A tyrosine stands on one of the target's helices, offering a broad aromatic face beside a site rich in lysine and arginine. The target is a symmetrical bis(5'-nucleosyl)-tetraphosphatase from Clostridiaceae, possibly a single domain of it.

Target: MWSNEEILEYLKENLKESRYEHTLGVVKTAKALAKINGVDEEKAELAALIHDSAKNMHINSMKKMLEENFEQIDDIEEKTPQLLHGKVAAIIGKNIMGIEDEEILSAAAYHTTGKRNMTLLEKIIYIADYIEPNRVYPGVEELRKLTFEDLDKGVIVGIDNTIKYILKQGGLIHPNTIEARNYLIINGKGGLE

Starting binder, 63 residues: MTKLEEKKAAFEKKYGPEILAYVEKYLEEAKKSGRISPNADLDDLDDPPFAIAIFSFIDELQQ

The predicted pose of the binder on its target:
């Protein structure tokens, strides 16, 4: 398996500088969230490092890599191909970087859409992408505070913000995003009864 | 045309030249303040949190 230093060199060669800096911000945030939620900080660091590794890859290269690794491209992903980079990052992490931890690979794969029944690590990577220190948008400071107080509530708000944006633009909502939200509403710890 | 020029042309076609100019000014101000990478550009619009920030600002402009 590659060292973190080897992964960082790969990222410098394959990401534009803004994405590289975003990745470092996600690492910082994911480790902080992992610490307070009882998740292994080194697992959070590795998942954060790889999550965007395919972000600047050409769409046709992403599709080819998915097909060669027997990964399906659904109808939503065909029309919204920017969603593919998470799954491609998992392939890169496994096949090139030698990462065998399926939870780390899954956190990268589904950081774009979420999924039903996310683990703590998967939730951490999903929301760290939205609140890392370089993010600037209305309400981000409130979302940071909420997320550190209650991870599940933070993730729900992050999903809501994405859905609201998609609806405003008239775009497609991936079913995984709906399933992630519904699962958290029904089963999330933030809704203590 | 470069990748950036193609992206700017597509953005301008969708939103108009005034919104493009305003988004570019916002990006430059955010870079100067250290809030975003000095290498950020319109290419980052396929990233939902970045797009949310820009389009929230565009909505305020159009009011």
């Amino acid at each position: 398996m590659w060292s973190n230093e080897e992964i960082l060199e790969y990222l410098k060669e394959n990401l534009k500088e803004s994405r590289y800096e975003h990745t470092l911000g996600v690492v910082k945030t994911a480790k902080a969230l992992a610490k307070i939620n009882g998740v292994d900080e080194e697992k959070a660091e590795l998942a954060a490092l790889i999550h965007d590794s395919a972000k600047n890859m050409h769409i046709n290269s992403m599709k080819k890599m998915l097909e060669e690794n027997f990964e399906q491209i659904d109808d939503i992903e065909e029309k919204t191909p920017q969603l593919l980079h998470g799954k491609v990052a998992a392939i890169i992490g496994k096949n090139i970087m030698g990462i065998e931890d399926e939870e780390i690979l899954s956190a990268a794969a589904y950081h774009t859409t979420g999924k039903r029944n996310m683990t703590l690590l998967e939730k951490i990577i999903y929301i760290a992408d939205y609140i890392e220190p370089n993010r600037v948008y209305p309400g981000v400071e409130e979302l940071r505070k909420l997320t550190f107080e209650d991870l599940d509530k933070g993730v729900i708000v992050g999903i809501d913000n994405t859905i609201k944006y998609i609806l405003k633009q008239g775009g497609l909502i991936h079913p995984n995003t709906i399933e992630a939200r519904n699962y958290l509403i029904i089963n999330g710890k933030g809704g203590l009864e | 045309m470069t990748k950036l020029e193609e992206k700017k042309a597509a953005f301008e076609k969708k939103y108009g030249p005034e919104i493009l100019a305003y988004v570019e000014k916002y990006l430059e101000e955010a870079k100067k303040s250290g809030r975003i990478s000095p290498n950020a550009d319109l290419d980052d619009l396929d990233d939902p949190p970045f797009a949310i920030a820009i389009f929230s600002f565009i909505d305020e402009l159009q009011q």

None of these binders has been made or assayed; all structures and binding effects are predictions.

That tyrosine, target Y165, meets the binder's third helix, while an acidic binder loop faces target K16, R19 and R135. Every swap is made in the binder, on the working design, meaning the best so far.

## Design 1

N39→D and A40→S alter the loop. N39 hydrogen-bonds to target E17, and A40 grazes target S18.

The design scores above the start and becomes the working design. D39 hydrogen-bonds to target S18 and the backbone around it, while S40 makes little contact. Capping this helix end with an acid may help, although binder S37 and D43 lose their polar contacts.

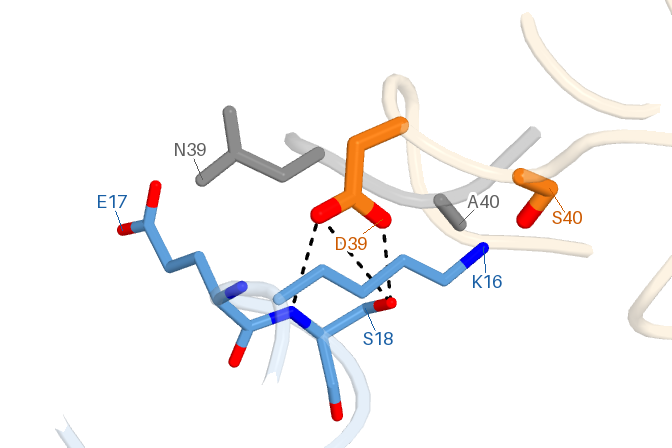
N39→D and A40→S by target K16, E17 and S18, with old side chains gray, new ones orange and target residues blue. Only one of the repeated predictions is pictured each time, with dashes for its possible hydrogen bonds; the text follows the consensus of the predictions, so the two can differ.

## Design 2

P48→E replaces a proline resting on target T162, and A53→Q an alanine just reaching V136 and Y137.

This scores below the working design. E48 hydrogen-bonds to target Y130, and Q53 packs against V136 and Y137. These gains do not explain the drop; perhaps the proline helps start helix 3.

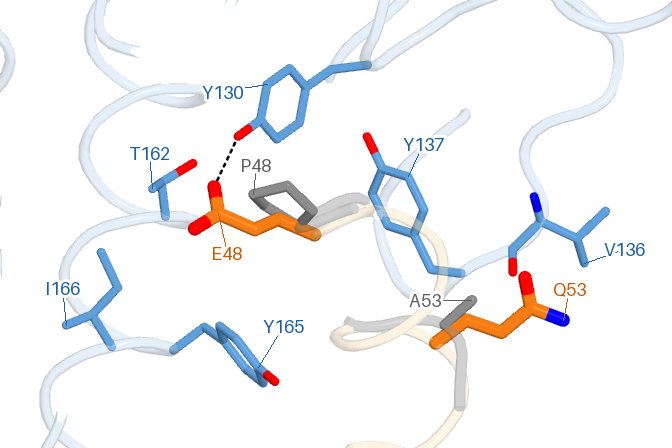
P48→E and A53→Q near target Y130, V136, Y137 and Y165.

## Design 3

D44→A and D47→W remove loop acids. D44 forms salt bridges with target K16 and R19, and D47 with R19 and R135, despite lying near D129.

The design scores far below, with no reliable docking. Neither replacement can pair with a positive charge, the likely problem on this basic patch.

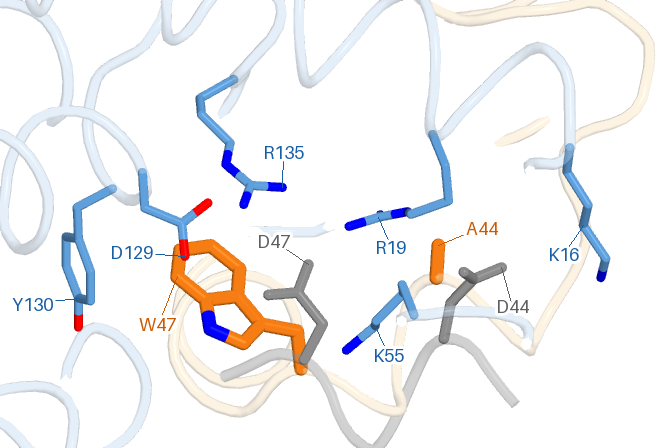
D44→A and D47→W among target K16, R19, D129 and R135.

## Design 4

D46→L changes a residue lying against target Q82, and F50→M one that brushes R135.

It scores far below, and its placement is uncertain. Such modest contacts explain little, though either residue might support the binder's own shape.

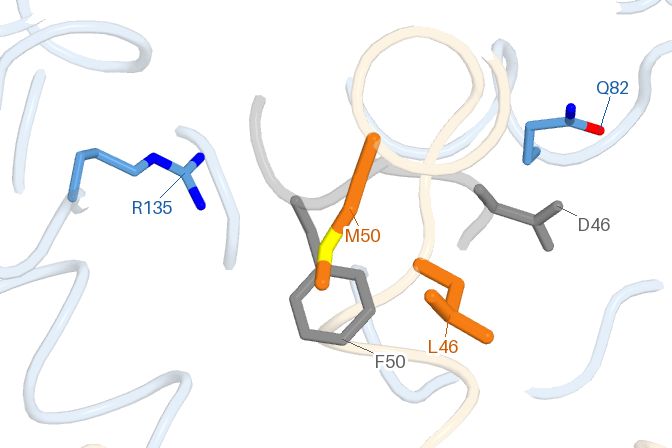
D46→L and F50→M, overlaid on the earlier pose, with target Q82 and R135.

## Design 5

A53→V and S56→E enlarge small helix residues. A53 skims target V136 and Y137; S56 sits against P138.

The pair scores far below, without a dependable pose. Valine is a poor helix former, and glutamate may fit badly against proline.

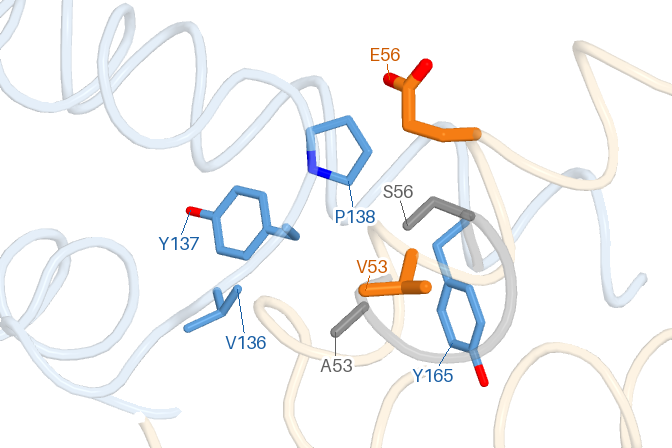
A53→V and S56→E facing target V136, Y137 and P138.

## Design 6

I52→M comes with A53→W. I52 packs against target Y137, N161 and Y165, while A53 hardly reaches V136 and Y137.

This design scores far above and becomes the working design. M52 adds target T162 to the isoleucine's contacts, and W53 lies against V136 and Y137. Binder P49 also regains target Y137. The large indole plausibly covers nonpolar surface that alanine leaves exposed, though the swaps are not tested separately.

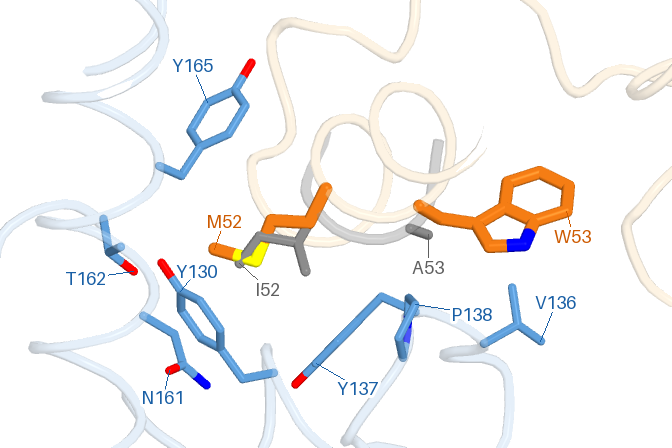
I52→M and A53→W against target V136, Y137, N161, T162 and Y165.

## Design 7

S37→V, S40→A, M52→W and W53→A come together. The serines sit by target S18, M52 between Y137 and Y165, and W53 on V136 and Y137.

The result scores far below, with no trustworthy complex. Moving the tryptophan back one position may crowd one spot while uncovering another.

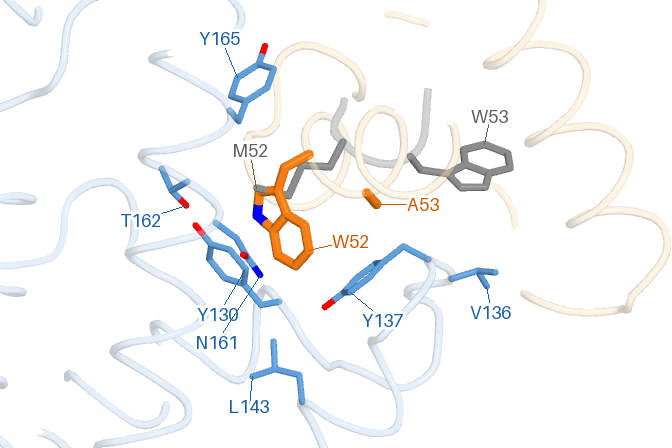
M52→W and W53→A near target V136, Y137 and Y165.

## Design 8

P49→Q, A51→L, W53→F and F55→L rework helix 3. P49 contacts target Y130, R135 and Y137; A51 touches Y165; W53 covers V136 and Y137; F55 meets Y165 and Q169.

It scores far below, and the binder shifts. Q49 now hydrogen-bonds to target T112 and T177, F53 reaches L143 and G158, L55 stays on Y165, and L51 has no lasting contact. Binder Y15 and D39 lose hydrogen bonds, so the new packing apparently costs existing anchors.

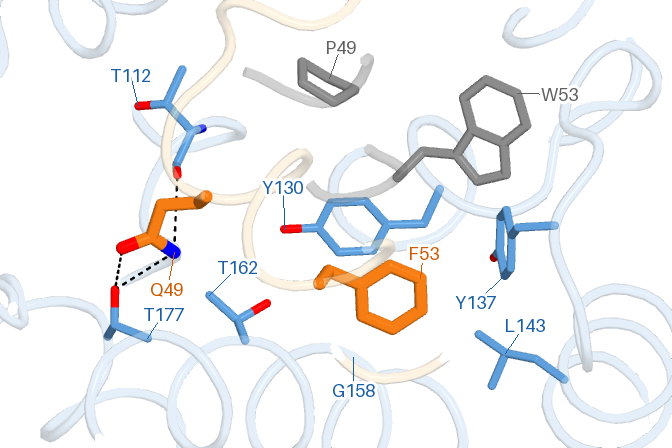
P49→Q and W53→F near target T112, Y130, L143 and T177, with the old binder overlaid on the new pose.

## Design 9

The swaps are F50→A, A51→K, W53→M and F55→Y. F50 grazes target R135, A51 and F55 share Y165, and W53 rests on V136 and Y137.

This scores far below, and no convincing pose emerges. Lost aromatic bulk, or a lysine introduced against Y165, could be responsible.

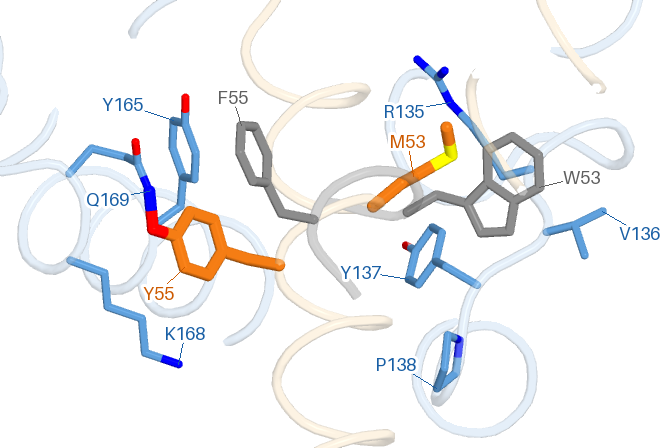
W53→M and F55→Y beside target V136, Y137, Y165 and Q169.

## Design 10

S37→A, D39→E, D41→R and D43→T alter the loop. S37 and D39 contact target S18, D41 brushes K16, and D43 forms a salt bridge with it.

The design scores far below and fails to dock reliably. Dropping acids and adding arginine probably suits target K16 poorly.

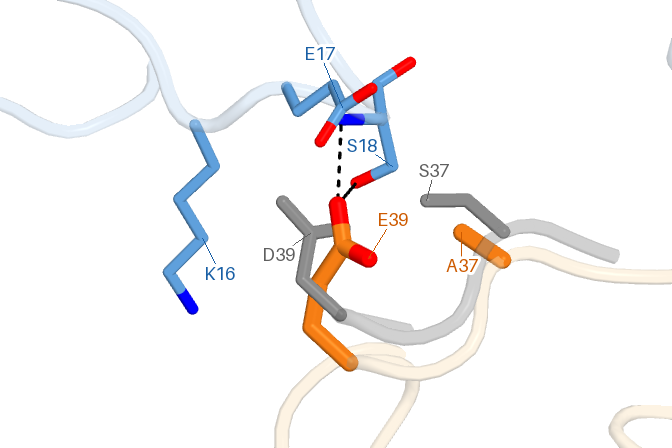
S37→A and D39→E by target K16, E17 and S18.

## Design 11

S37→L and D39→L replace polar residues at target S18. W53→Y and F55→Y change the rings against Y137 and Y165, respectively.

The combination scores far below, its placement unresolved. Leucine side chains cannot hydrogen-bond to this polar surface, though the tyrosines may contribute too.

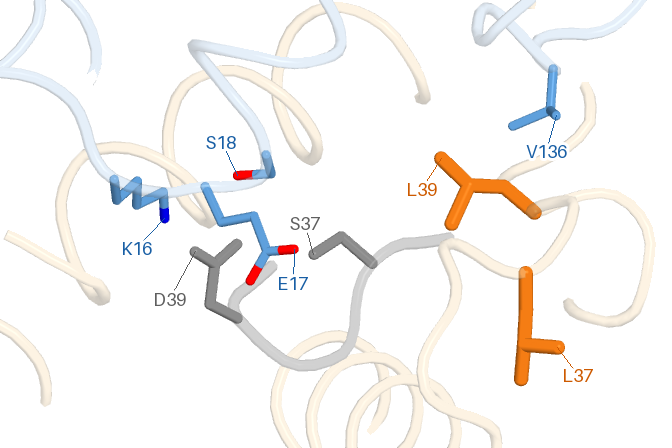
S37→L and D39→L, overlaid on the earlier pose, near target K16, E17 and S18.

## Design 12

D43→Y replaces the acid paired with target K16, and F55→S the ring against Y165 and Q169.

It scores far below, lacking a credible pose. Giving up both a salt bridge and nonpolar packing may weaken opposite ends of the interface.

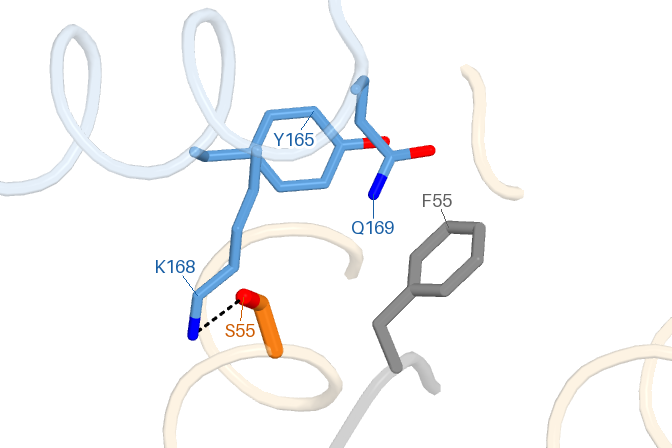
F55→S by target Y165, K168 and Q169.

## Design 13

S37→N and F55→L accompany the reversions D39→N and M52→I. S37 touches target S18, D39 hydrogen-bonds around it, M52 spans Y137 to Y165, and F55 contacts Y165 and Q169.

This scores above the working design and replaces it. N37 hydrogen-bonds to target E21, perhaps offsetting the bonds N39 gives up. I52 loses only T162, and L55 keeps the phenylalanine's partners. Neither methionine nor phenylalanine appears essential here.

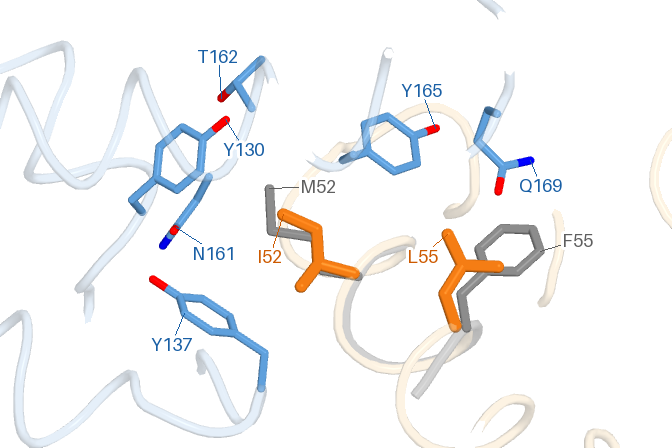
M52→I and F55→L against target Y137, N161, Y165 and Q169.

## Design 14

D44→E and D59→E lengthen acids paired with target K16 and K168, respectively.

Scoring above the working design, this one is carried forward. E44 keeps K16 and reaches target R19 and S18, as D44 did at the start, while E59 keeps K168. Binder D41 loses a salt bridge to K16. The extra reach probably helps, but the credit cannot be divided.

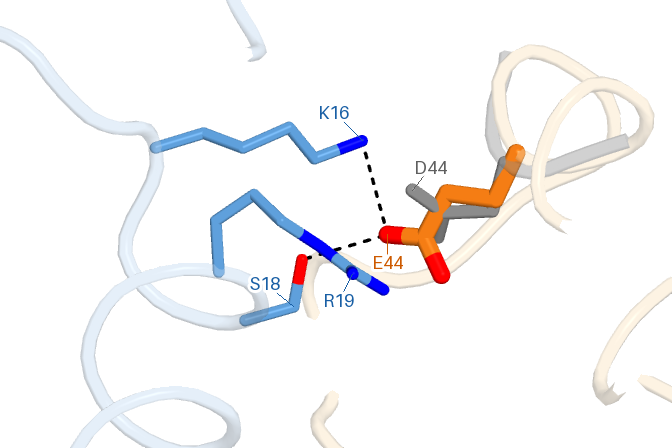
D44→E with target K16, S18 and R19.

## Design 15

K14→E, N37→S, A51→G and W53→A are combined. K14 hydrogen-bonds to target Q169, N37 to E21, and A51 and W53 pack on Y165 and the V136–Y137 pair, respectively.

The design scores far below. S37 preserves the bond to E21, but E14 has no persistent contact, G51 scarcely meets Y165, and A53 keeps only Y137. Thinner packing is a likely cause, and glycine may also loosen the helix.

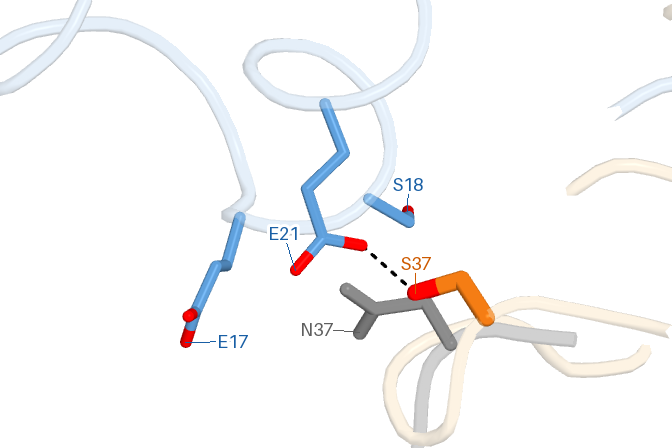
N37→S near target E17, S18 and E21.

## Design 16

Y15→F, D46→Y, F50→D and E59→M span the interface. Y15 hydrogen-bonds to target Q169, D46 touches Q82, F50 grazes R135, and E59 pairs with K168.

It scores far below, with docking in doubt. The missing hydroxyl and the lost charge at 59 are both plausible causes.

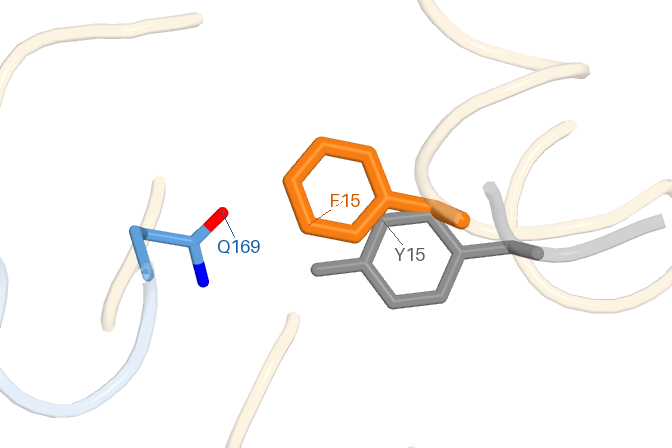
Y15→F, overlaid on the earlier pose, with target Q169.

## Design 17

T2→S, N37→S, W53→A and S56→L come together. T2 has no regular target contact, N37 bonds to target E21, W53 covers V136 and Y137, and S56 meets P138.

This scores far below, and the binder finds no dependable position. Removing tryptophan may uncover Y137, while leucine may crowd P138.

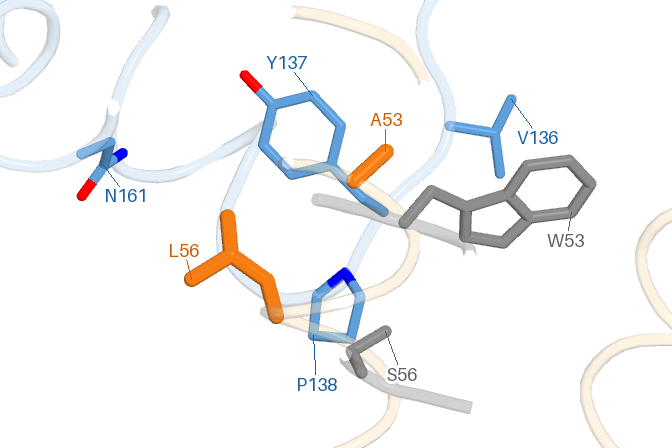
W53→A and S56→L near target V136, Y137 and P138.

## What the predictions favor

Design 14 is the overall best, scoring far above the start with a confidently predicted interface. It carries N37, S40, E44, W53, L55 and E59.

Final binder: MTKLEEKKAAFEKKYGPEILAYVEKYLEEAKKSGRINPNSDLDELDDPPFAIWILSFIEELQQ

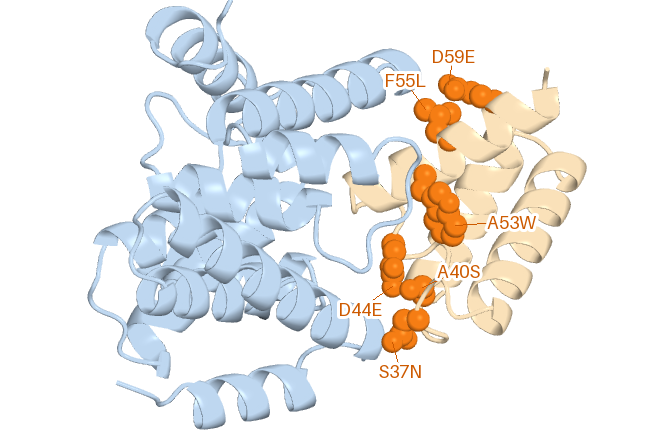
The whole final complex, with the target pale blue, the binder pale orange and side chains that differ from the start as orange spheres.

The predictions favor nonpolar packing along helix 3: proline at 49, isoleucine or methionine at 52 and tryptophan at 53 around target Y137, with alanine at 51 and leucine or phenylalanine at 55 against target Y165. Every design that removes W53 scores far below, though always alongside other swaps.

Around this core, they favor acids at binder 43, 44 and 47 for target K16, R19 and R135, and at 59 for K168. Small polar residues at 37 and 39 suit the target stretch from K16 to E21, while binder K14 and Y15 hydrogen-bond to target Q169.

Because the swaps come in groups, the warnings are inferences: avoid stripping acids from the loop, making 37 or 39 hydrophobic, shrinking 53, or enlarging 51 or 56.